# An antibody Fv against a Zavarzinia aquatilis monooxygenase

The surface this antibody covers runs from a helical face, across a loop, to a neighbouring strand. It offers charged side chains, hydrophobic patches and glycines that leave the backbone accessible. It belongs to an antibiotic biosynthesis monooxygenase from Zavarzinia aquatilis, and the sequence shown may be one domain of that protein.

Target sequence: MLGLIATMRIQDGKTAEFERVFLDLAAKVRANEPGNLTYQLTRSRAEPNTYKVLEIYSDEAAFKAHGASDHFKAAGPALGSVLAGRPDLEILDGIVGA

Starting Fv: VH: QVQLVQSGAEVKKPGASVKVSCKASGYTSTRNYIHWVRQAPGQGLEWMGEILRLVDFTNYNEKFKSRVTMTRDTSTSTVYMELSSLRSEDTAVYYCARDTPYWAFDLWGQGTTVTVSS VL: DIQMTQSPSSLSASVGDRVTITCRASQGVSIFVAWYQQKPGKAPKLLIYSASKLQTGVPSRFSGSGSGTDFTFTISSLQPEDIATYYCQQHFGMTATFGQGTKLEIK

Here is the predicted structure of the unmutated complex.
Amino acid sequence: MLGLIATMRIQDGKTAEFERVFLDLAAKVRANEPGNLTYQLTRSRAEPNTYKVLEIYSDEAAFKAHGASDHFKAAGPALGSVLAGRPDLEILDGIVGA
Amino acid sequence: QVQLVQSGAEVKKPGASVKVSCKASGYTSTRNYIHWVRQAPGQGLEWMGEILRLVDFTNYNEKFKSRVTMTRDTSTSTVYMELSSLRSEDTAVYYCARDTPYWAFDLWGQGTTVTVSS
Amino acid sequence: DIQMTQSPSSLSASVGDRVTITCRASQGVSIFVAWYQQKPGKAPKLLIYSASKLQTGVPSRFSGSGSGTDFTFTISSLQPEDIATYYCQQHFGMTATFGQGTKLEIK
Repeated sequence: MLGLIATMRIQDGKTAEFERVFLDLAAKVRANEPGNLTYQLTRSRAEPNTYKVLEIYSDEAAFKAHGASDHFKAAGPALGSVLAGRPDLEILDGIVGA
Repeated sequence: QVQLVQSGAEVKKPGASVKVSCKASGYTSTRNYIHWVRQAPGQGLEWMGEILRLVDFTNYNEKFKSRVTMTRDTSTSTVYMELSSLRSEDTAVYYCARDTPYWAFDLWGQGTTVTVSS
Repeated sequence: DIQMTQSPSSLSASVGDRVTITCRASQGVSIFVAWYQQKPGKAPKLLIYSASKLQTGVPSRFSGSGSGTDFTFTISSLQPEDIATYYCQQHFGMTATFGQGTKLEIK
């Protein structure tokens, strides 16, 4: 079980557009990626324009499939237009039963 | 302080393979993307691909996809780039580089010269 | 792939001159253009990121501007130590692409 926290920083004034684009992607992830167990967008209470995506995958192969998916690749241009930088990834081991 | 230290120069014959290492030290960053960029003598910079250090993810430039393999050893904080079926036009300096949160390369290895000659 | 067309390919200028280098992306890359300086035998050095942001430790005579497809890099007053080759780079989405480079020399 693999966990990720992706920190996404958004350009000033573009958070509404980001949320629309990201929620469309998230719906496709839930519909098409059986190995993705959690794909939750959250917004920082402390840092402006900052979101964390909380992700759980059944294994590394499921994470690789997510990155290679047509729906993830197709979201790239729209996400790139609103991001202030590349998402930071924190890589975590899932503890089974917790 | 984070540094990227690459393996030494290589001389190869056409048809051989080369494997270049890039060791990250100073080990403090959530930034896990390492990129490979090459530069032939007198030529510009050419992006070859990227690898995540901590999970199995690679993304290759289509030009090199059939011949390049990037791997990692997380226990030593080292990534590798292997280029197979070498040709004389693969003679170049090969750099590893770290991505920033702003999609730029702010830290580069010293470069590894690979010479392919008959 | 997104191509970066950099111009000019070479440039001679005098100390104190204003130097301008341009890059055009084959499609929109938002603000995700960086500019690098490379001296012979050395790795590239990041000068500008996010089209216009100055990297820490880089002199203020260097600047950048642009978004979308058209980007400009400027040295406001050329110094002797600025002799180098300069590269633009896009990293929008899944690939990175460099311009062909601009070799800068002193007259």

All structures and binding effects described here are computed, not measured. Numbering is sequential along each chain. Antibody residues carry the prefix VH or VL, and residues without one are the target's.

At the start, VH Glu50 and VH Asp99 form salt bridges with Arg86 in the target loop, while VH Tyr33 and VH Trp103 lie against it and VH Pro101 hydrogen-bonds to it, backbone to backbone. CDR-H2 covers Glu60, Phe63, Leu89 and Ile91, and VL Phe32 rests on Gly80, Leu83 and Ala84. Each candidate is made from and compared with the reference, the best design so far, which is initially the starting Fv.

## VH Y102L

With VH Y102L, the complex is predicted to form less readily. The CDR-H3 tyrosine only grazes Ala84, Gly85 and Arg86, yet the leucine candidate has no reliable placement on the target. Such light contact does not explain the loss; the ring may help shape its own loop.

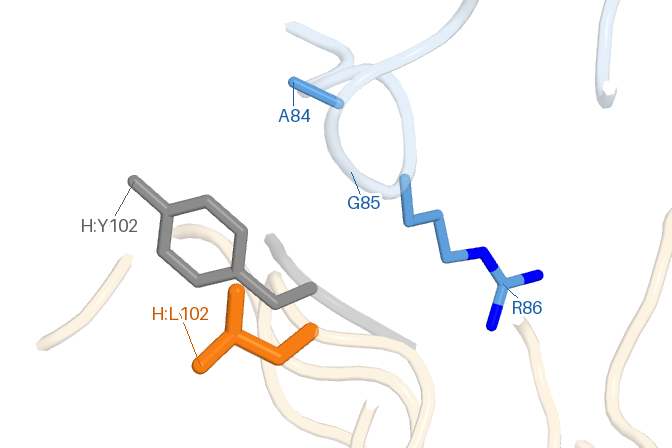
VH Y102L beside Ala84, Gly85 and Arg86, with the old side chain gray, the new one orange and target residues blue. In every panel, a dashed line is a polar contact in that particular model; the text goes by what most predictions agree on, which may be fewer bonds.

## VH R31K

In simulations, the VH R31K candidate is predicted to bind about as favorably as the reference. The CDR-H1 arginine brushes Asp88, and lysine makes no lasting contact. The edit keeps the positive charge and gives up little, but arginine stays.

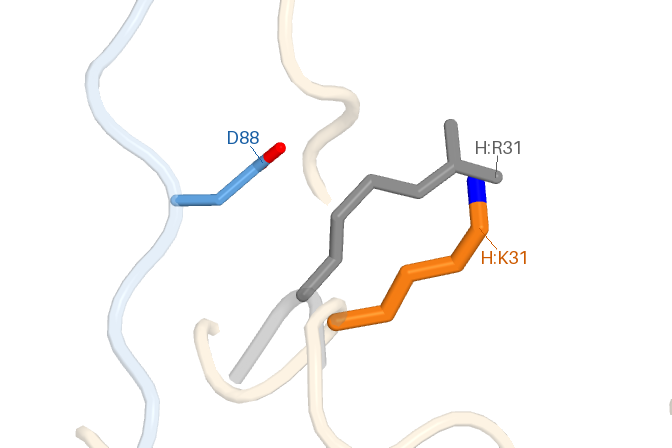
VH R31K near Asp88.

## VH L52H

Against the reference, the VH L52H candidate is predicted to bind more weakly. The CDR-H2 leucine packs against Phe63 and Leu89, whereas the histidine candidate finds no dependable binding position. A polar, rigid imidazole is probably a poor match for this hydrophobic patch.

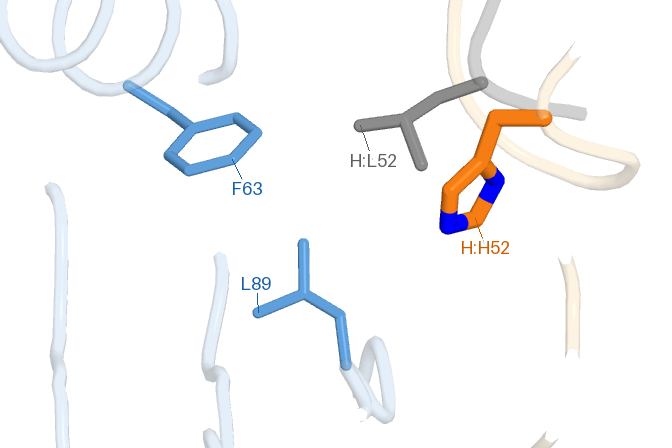
VH L52H with Phe63 and Leu89.

## VH F57L, VH D99E and VL G93M

If we introduce VH F57L, VH D99E and VL G93M together, we expect tighter binding. Neither residue at VH 57 holds a steady contact. In CDR-H3, glutamate keeps the salt bridge to Arg86 and, being longer than aspartate, also packs against it. In CDR-L3, methionine reaches Gly76 and Gly80, where the old glycine made no stable contact.

VH Trp103 gains Pro87, while VH Asn32 and VH Tyr33 lose Leu89 and VH Val55 loses Leu2. The added packing plausibly outweighs these losses, although no single edit can be credited. All three are carried into the new reference.

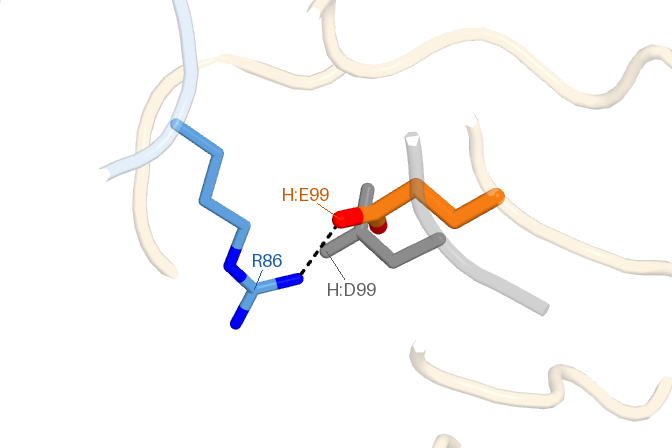
VH D99E beside Arg86.

## VH E50T

With VH E50T, the complex is predicted to form far less readily. The CDR-H2 glutamate makes a salt bridge with Arg86, and without it the Fv cannot be placed with confidence. Threonine is short and neutral, so the result suggests that this charge pair anchors the interface.

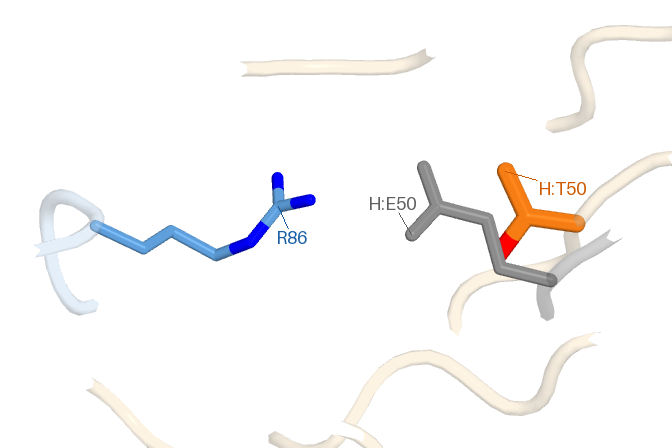
VH E50T beside Arg86.

## VH L52M, VH Y102K and VL S30I

In simulations, the candidate combining VH L52M, VH Y102K and VL S30I is predicted to bind much less favorably. In the reference, VH Leu52 now only skims Leu89, VH Tyr102 skims Ala84 and Gly85, and VL Ser30 hydrogen-bonds to Gln11. No credible complex emerges after the edits. Isoleucine cannot make the serine's bond, and lysine brings positive charge near Arg86, but the causes cannot be separated.

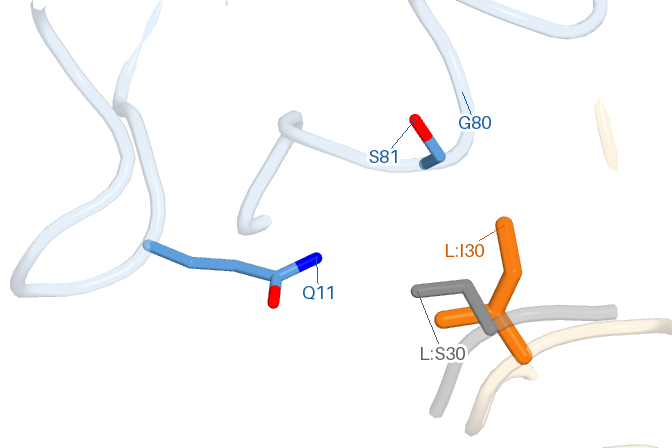
VL S30I with Gln11, Gly80 and Ser81.

## VH Y33D, VH E99K and VL F32Y

Against the reference, the candidate with VH Y33D, VH E99K and VL F32Y is predicted to bind far more weakly. Its position on the target is uncertain. The edits remove a ring from Arg86, reverse the charge of one of its salt-bridge partners, and add a hydroxyl to the ring lying on Leu83 and Ala84. Repulsion between lysine and Arg86 is a likely contributor, though it is not tested alone.

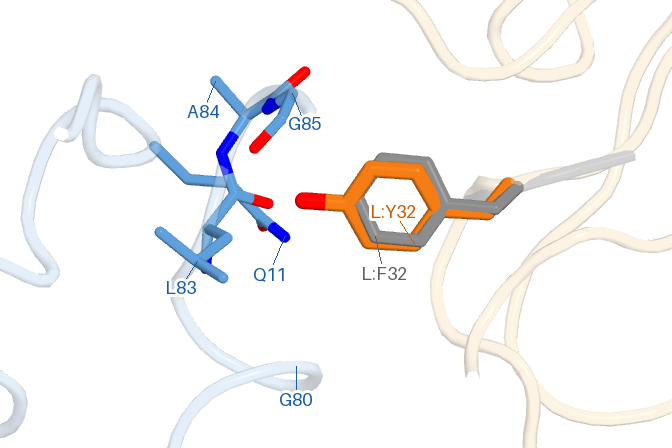
VL F32Y, laid onto the earlier design's pose, with Gln11, Gly80, Leu83, Ala84 and Gly85.

## VL S30Y

If we introduce VL S30Y, we expect binding to hold roughly steady. Serine's hydrogen bond to Gln11 gives way to a tyrosine that bonds to the Pro77 backbone and lies across Pro77, Gly80 and Ser81. Nearby contacts shuffle: VL Phe32, for example, gains Gly80 and loses Ala84. The exchanges appear to cancel, and serine is kept.

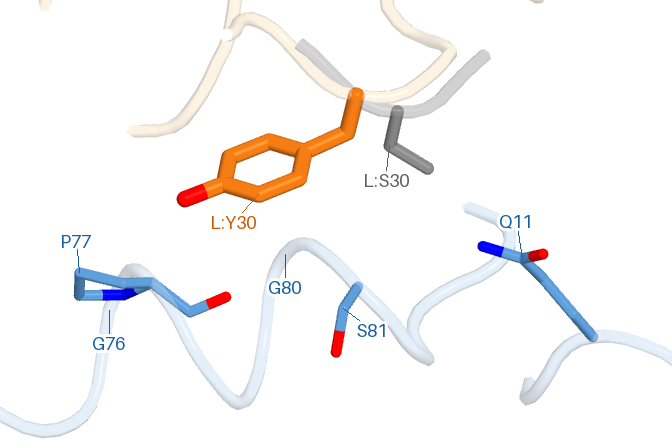
VL S30Y with Gln11, Gly76, Pro77, Gly80 and Ser81.

## VL F32H

With VL F32H, the complex is predicted to form much more readily. The CDR-L1 phenylalanine packs against Leu83 and Ala84. Histidine keeps the Ala84 contact and hydrogen-bonds to the backbone of Gly80 and Leu83. Backbone groups where a helix ends often lack partners, and imidazole can probably satisfy them while still presenting a flat ring.

VL Ile31 also gains Gln11 and VL Met93 gains Leu79, while VH Trp103 loses Pro87. This candidate becomes the reference.

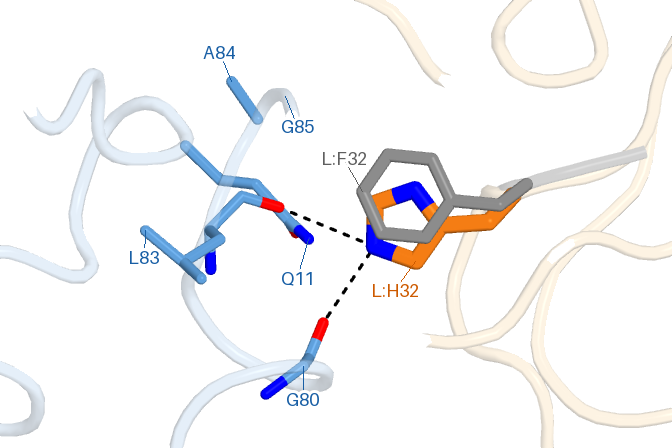
VL F32H with Gln11, Gly80, Leu83, Ala84 and Gly85.

## VL F92L

In simulations, the VL F92L candidate is predicted to bind about as favorably as the reference. Phenylalanine covers Pro77 and Gly80, and leucine only Gly80. The adjacent VL Met93 trades its packing on Gly80 and Leu83 for a backbone hydrogen bond with Arg86. A smaller hydrophobic group seems adequate here, but the edit is not adopted.

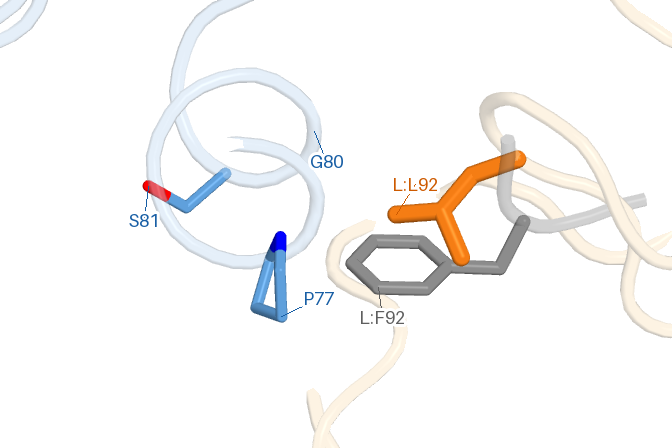
VL F92L with Pro77, Gly80 and Ser81.

## VH Y33S

Against the reference, the VH Y33S candidate is predicted to bind more weakly. Tyrosine lies against Arg86, which serine hardly reaches, and VH Glu99 loses its packing there too. New contacts, including a salt bridge from VH Arg53 to Asp88, do not compensate. The ring probably helps hold the arginine among its acidic partners.

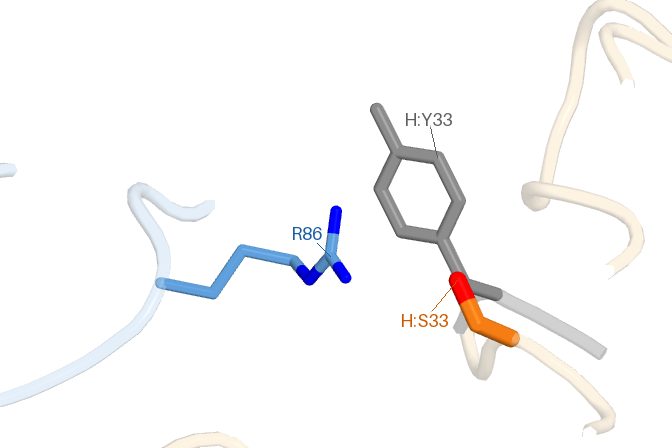
VH Y33S beside Arg86.

## VH W103F

If we introduce VH W103F, we expect little change in binding. Tryptophan spans Leu83, Gly85 and Arg86, and phenylalanine retains Gly85 and Arg86. VL His91 gains a hydrogen bond to Arg86 as VL Met93 loses Gly76. The smaller ring apparently suffices, though the reference keeps tryptophan.

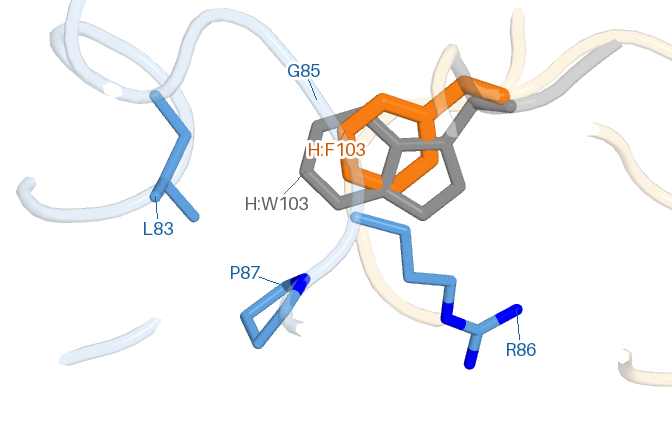
VH W103F with Leu83, Gly85, Arg86 and Pro87.

## VL M94F

With VL M94F, the complex is predicted to form more readily. The CDR-L3 methionine has no persistent contact, whereas phenylalanine settles against Lys73 and Gly76. A rigid ring plausibly suits the shallow surface made by a glycine and the hydrocarbon stem of a lysine. VL His91 also gains a hydrogen bond to Arg86, and the edit is carried forward.

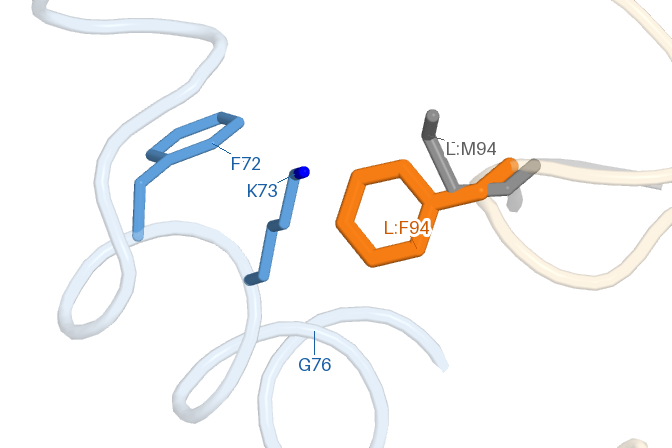
VL M94F with Phe72, Lys73 and Gly76.

## VH L57H, VH Y102F and VL F94Y

In simulations, the candidate combining VH L57H, VH Y102F and VL F94Y is predicted to bind less favorably. At VH 57, histidine loses the leucine's faint contact with Phe63 and Lys64. At VH 102, phenylalanine packs against Ala84, which tyrosine only grazes. At VL 94, tyrosine draws away from Lys73 and Gly76, and the neighbouring VL Met93 loses Leu83. Looser CDR-L3 packing could account for the decline, but the other edits may share in it.

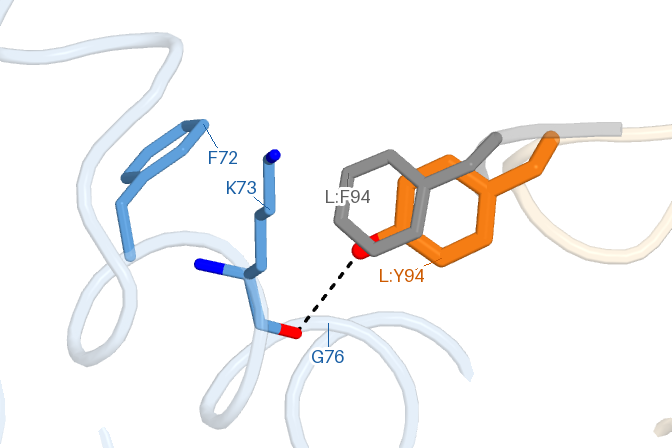
VL F94Y with Phe72, Lys73 and Gly76.

## VH W103Q

Against the reference, the VH W103Q candidate is predicted to bind more weakly. Glutamine still lies against Gly85 and Arg86 and adds a hydrogen bond to the Arg86 backbone. However, it loses Leu83, and VL Met93 loses Leu79, Gly80 and Leu83. Since phenylalanine also gives up Leu83 without evident cost, the likelier issue is the loss of a nonpolar ring that supports nearby packing.

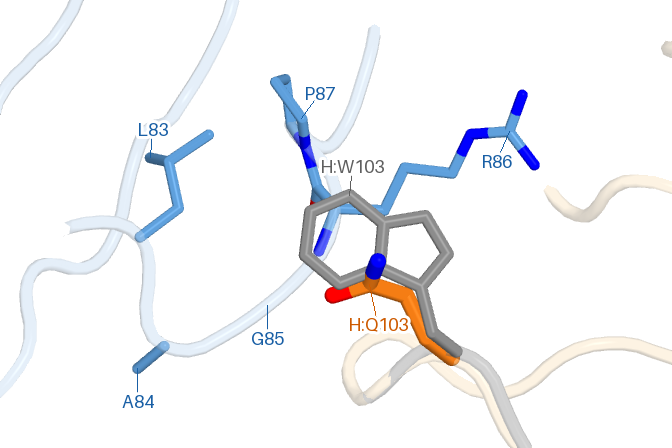
VH W103Q with Leu83, Ala84, Gly85, Arg86 and Pro87.

## VL S50D

If we introduce VL S50D, we expect looser binding. Serine and aspartate alike make only glancing contact with Ala84 from CDR-L2, but the hydrogen bond from VL His91 to Arg86 disappears. The direct contacts explain little; a carboxylate may lose water here without finding a partner.

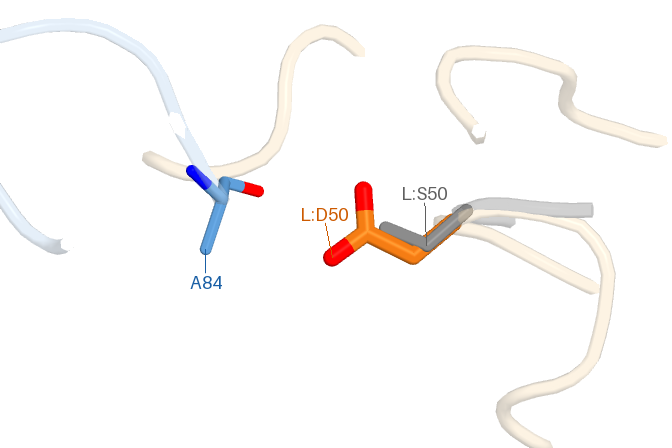
VL S50D near Ala84.

## VL H32N

With VL H32N, the complex is predicted to form less readily. Asparagine retains neither histidine's bonds to the Gly80 and Leu83 backbone nor its packing on Ala84. VH Trp103 shifts from Leu83 to Pro87, and VL Met93 loses Leu79. Polarity alone seems insufficient, so the reach and shape of the imidazole probably matter too.

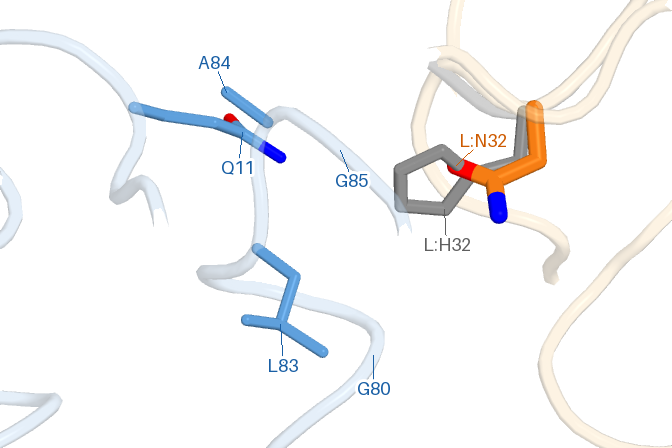
VL H32N with Gln11, Gly80, Leu83, Ala84 and Gly85.

## VH W103Y, VL H91Y and VL F92D

In simulations, the candidate combining VH W103Y, VL H91Y and VL F92D is predicted to bind less favorably. VH Tyr103 keeps Gly85 and Arg86 and bonds to the Gly85 backbone, but loses Leu83. VL Tyr91 preserves the hydrogen bond to Arg86. VL Asp92 abandons Pro77 and Gly80, while VL His32 loses Ala84 and VL Met93 loses Leu79. A charge in place of hydrophobic cover is a plausible cause, though the grouped edits leave this open.

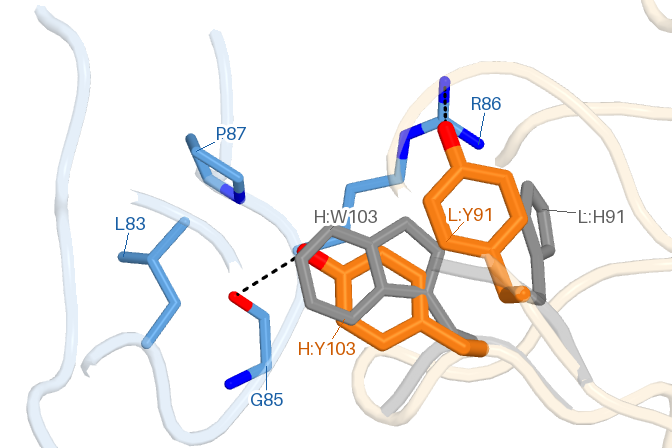
VH W103Y and VL H91Y with Leu83, Gly85, Arg86 and Pro87.

## What this surface asks of a binder

The best design carries VH F57L, VH D99E, VL F32H, VL G93M and VL M94F. It has a confidently modelled interface and is predicted to bind far better than the starting Fv.

Final Fv: VH: QVQLVQSGAEVKKPGASVKVSCKASGYTSTRNYIHWVRQAPGQGLEWMGEILRLVDLTNYNEKFKSRVTMTRDTSTSTVYMELSSLRSEDTAVYYCARETPYWAFDLWGQGTTVTVSS VL: DIQMTQSPSSLSASVGDRVTITCRASQGVSIHVAWYQQKPGKAPKLLIYSASKLQTGVPSRFSGSGSGTDFTFTISSLQPEDIATYYCQQHFMFTATFGQGTKLEIK

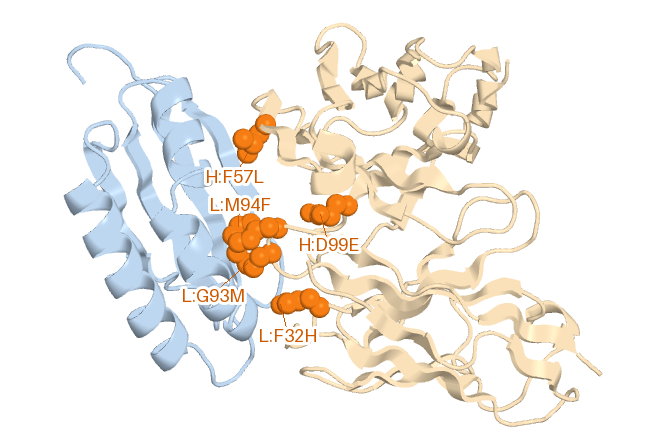
The whole final complex, with the target pale blue, the binder pale orange and side chains that differ from the start as orange spheres.

The predictions favor enclosing Arg86 with acids at VH 50 and VH 99 and rings at VH 33 and VH 103, where tryptophan or phenylalanine serves. Hydrogen bonds from VL His91 and the VH Pro101 backbone complete this site.

Where the helix meets the loop, they favor histidine at VL 32, bonding to the Gly80 and Leu83 backbone. Along the helix they favor hydrophobic cover: phenylalanine or leucine at VL 92, methionine at VL 93 (tested only with other edits) and phenylalanine at VL 94. On the strand side, VH Leu54 covers Leu89 and Ile91, VH Val55 covers Glu60 and Ile91, and VH Arg31 now pairs with Asp88.

The predictions argue against removing acidic or aromatic partners from Arg86, and against asparagine at VL 32, histidine at VH 52, leucine at VH 102 and aspartate at VL 50. A new hydrogen bond is not enough by itself: the favored designs add contacts while preserving most of the surrounding packing.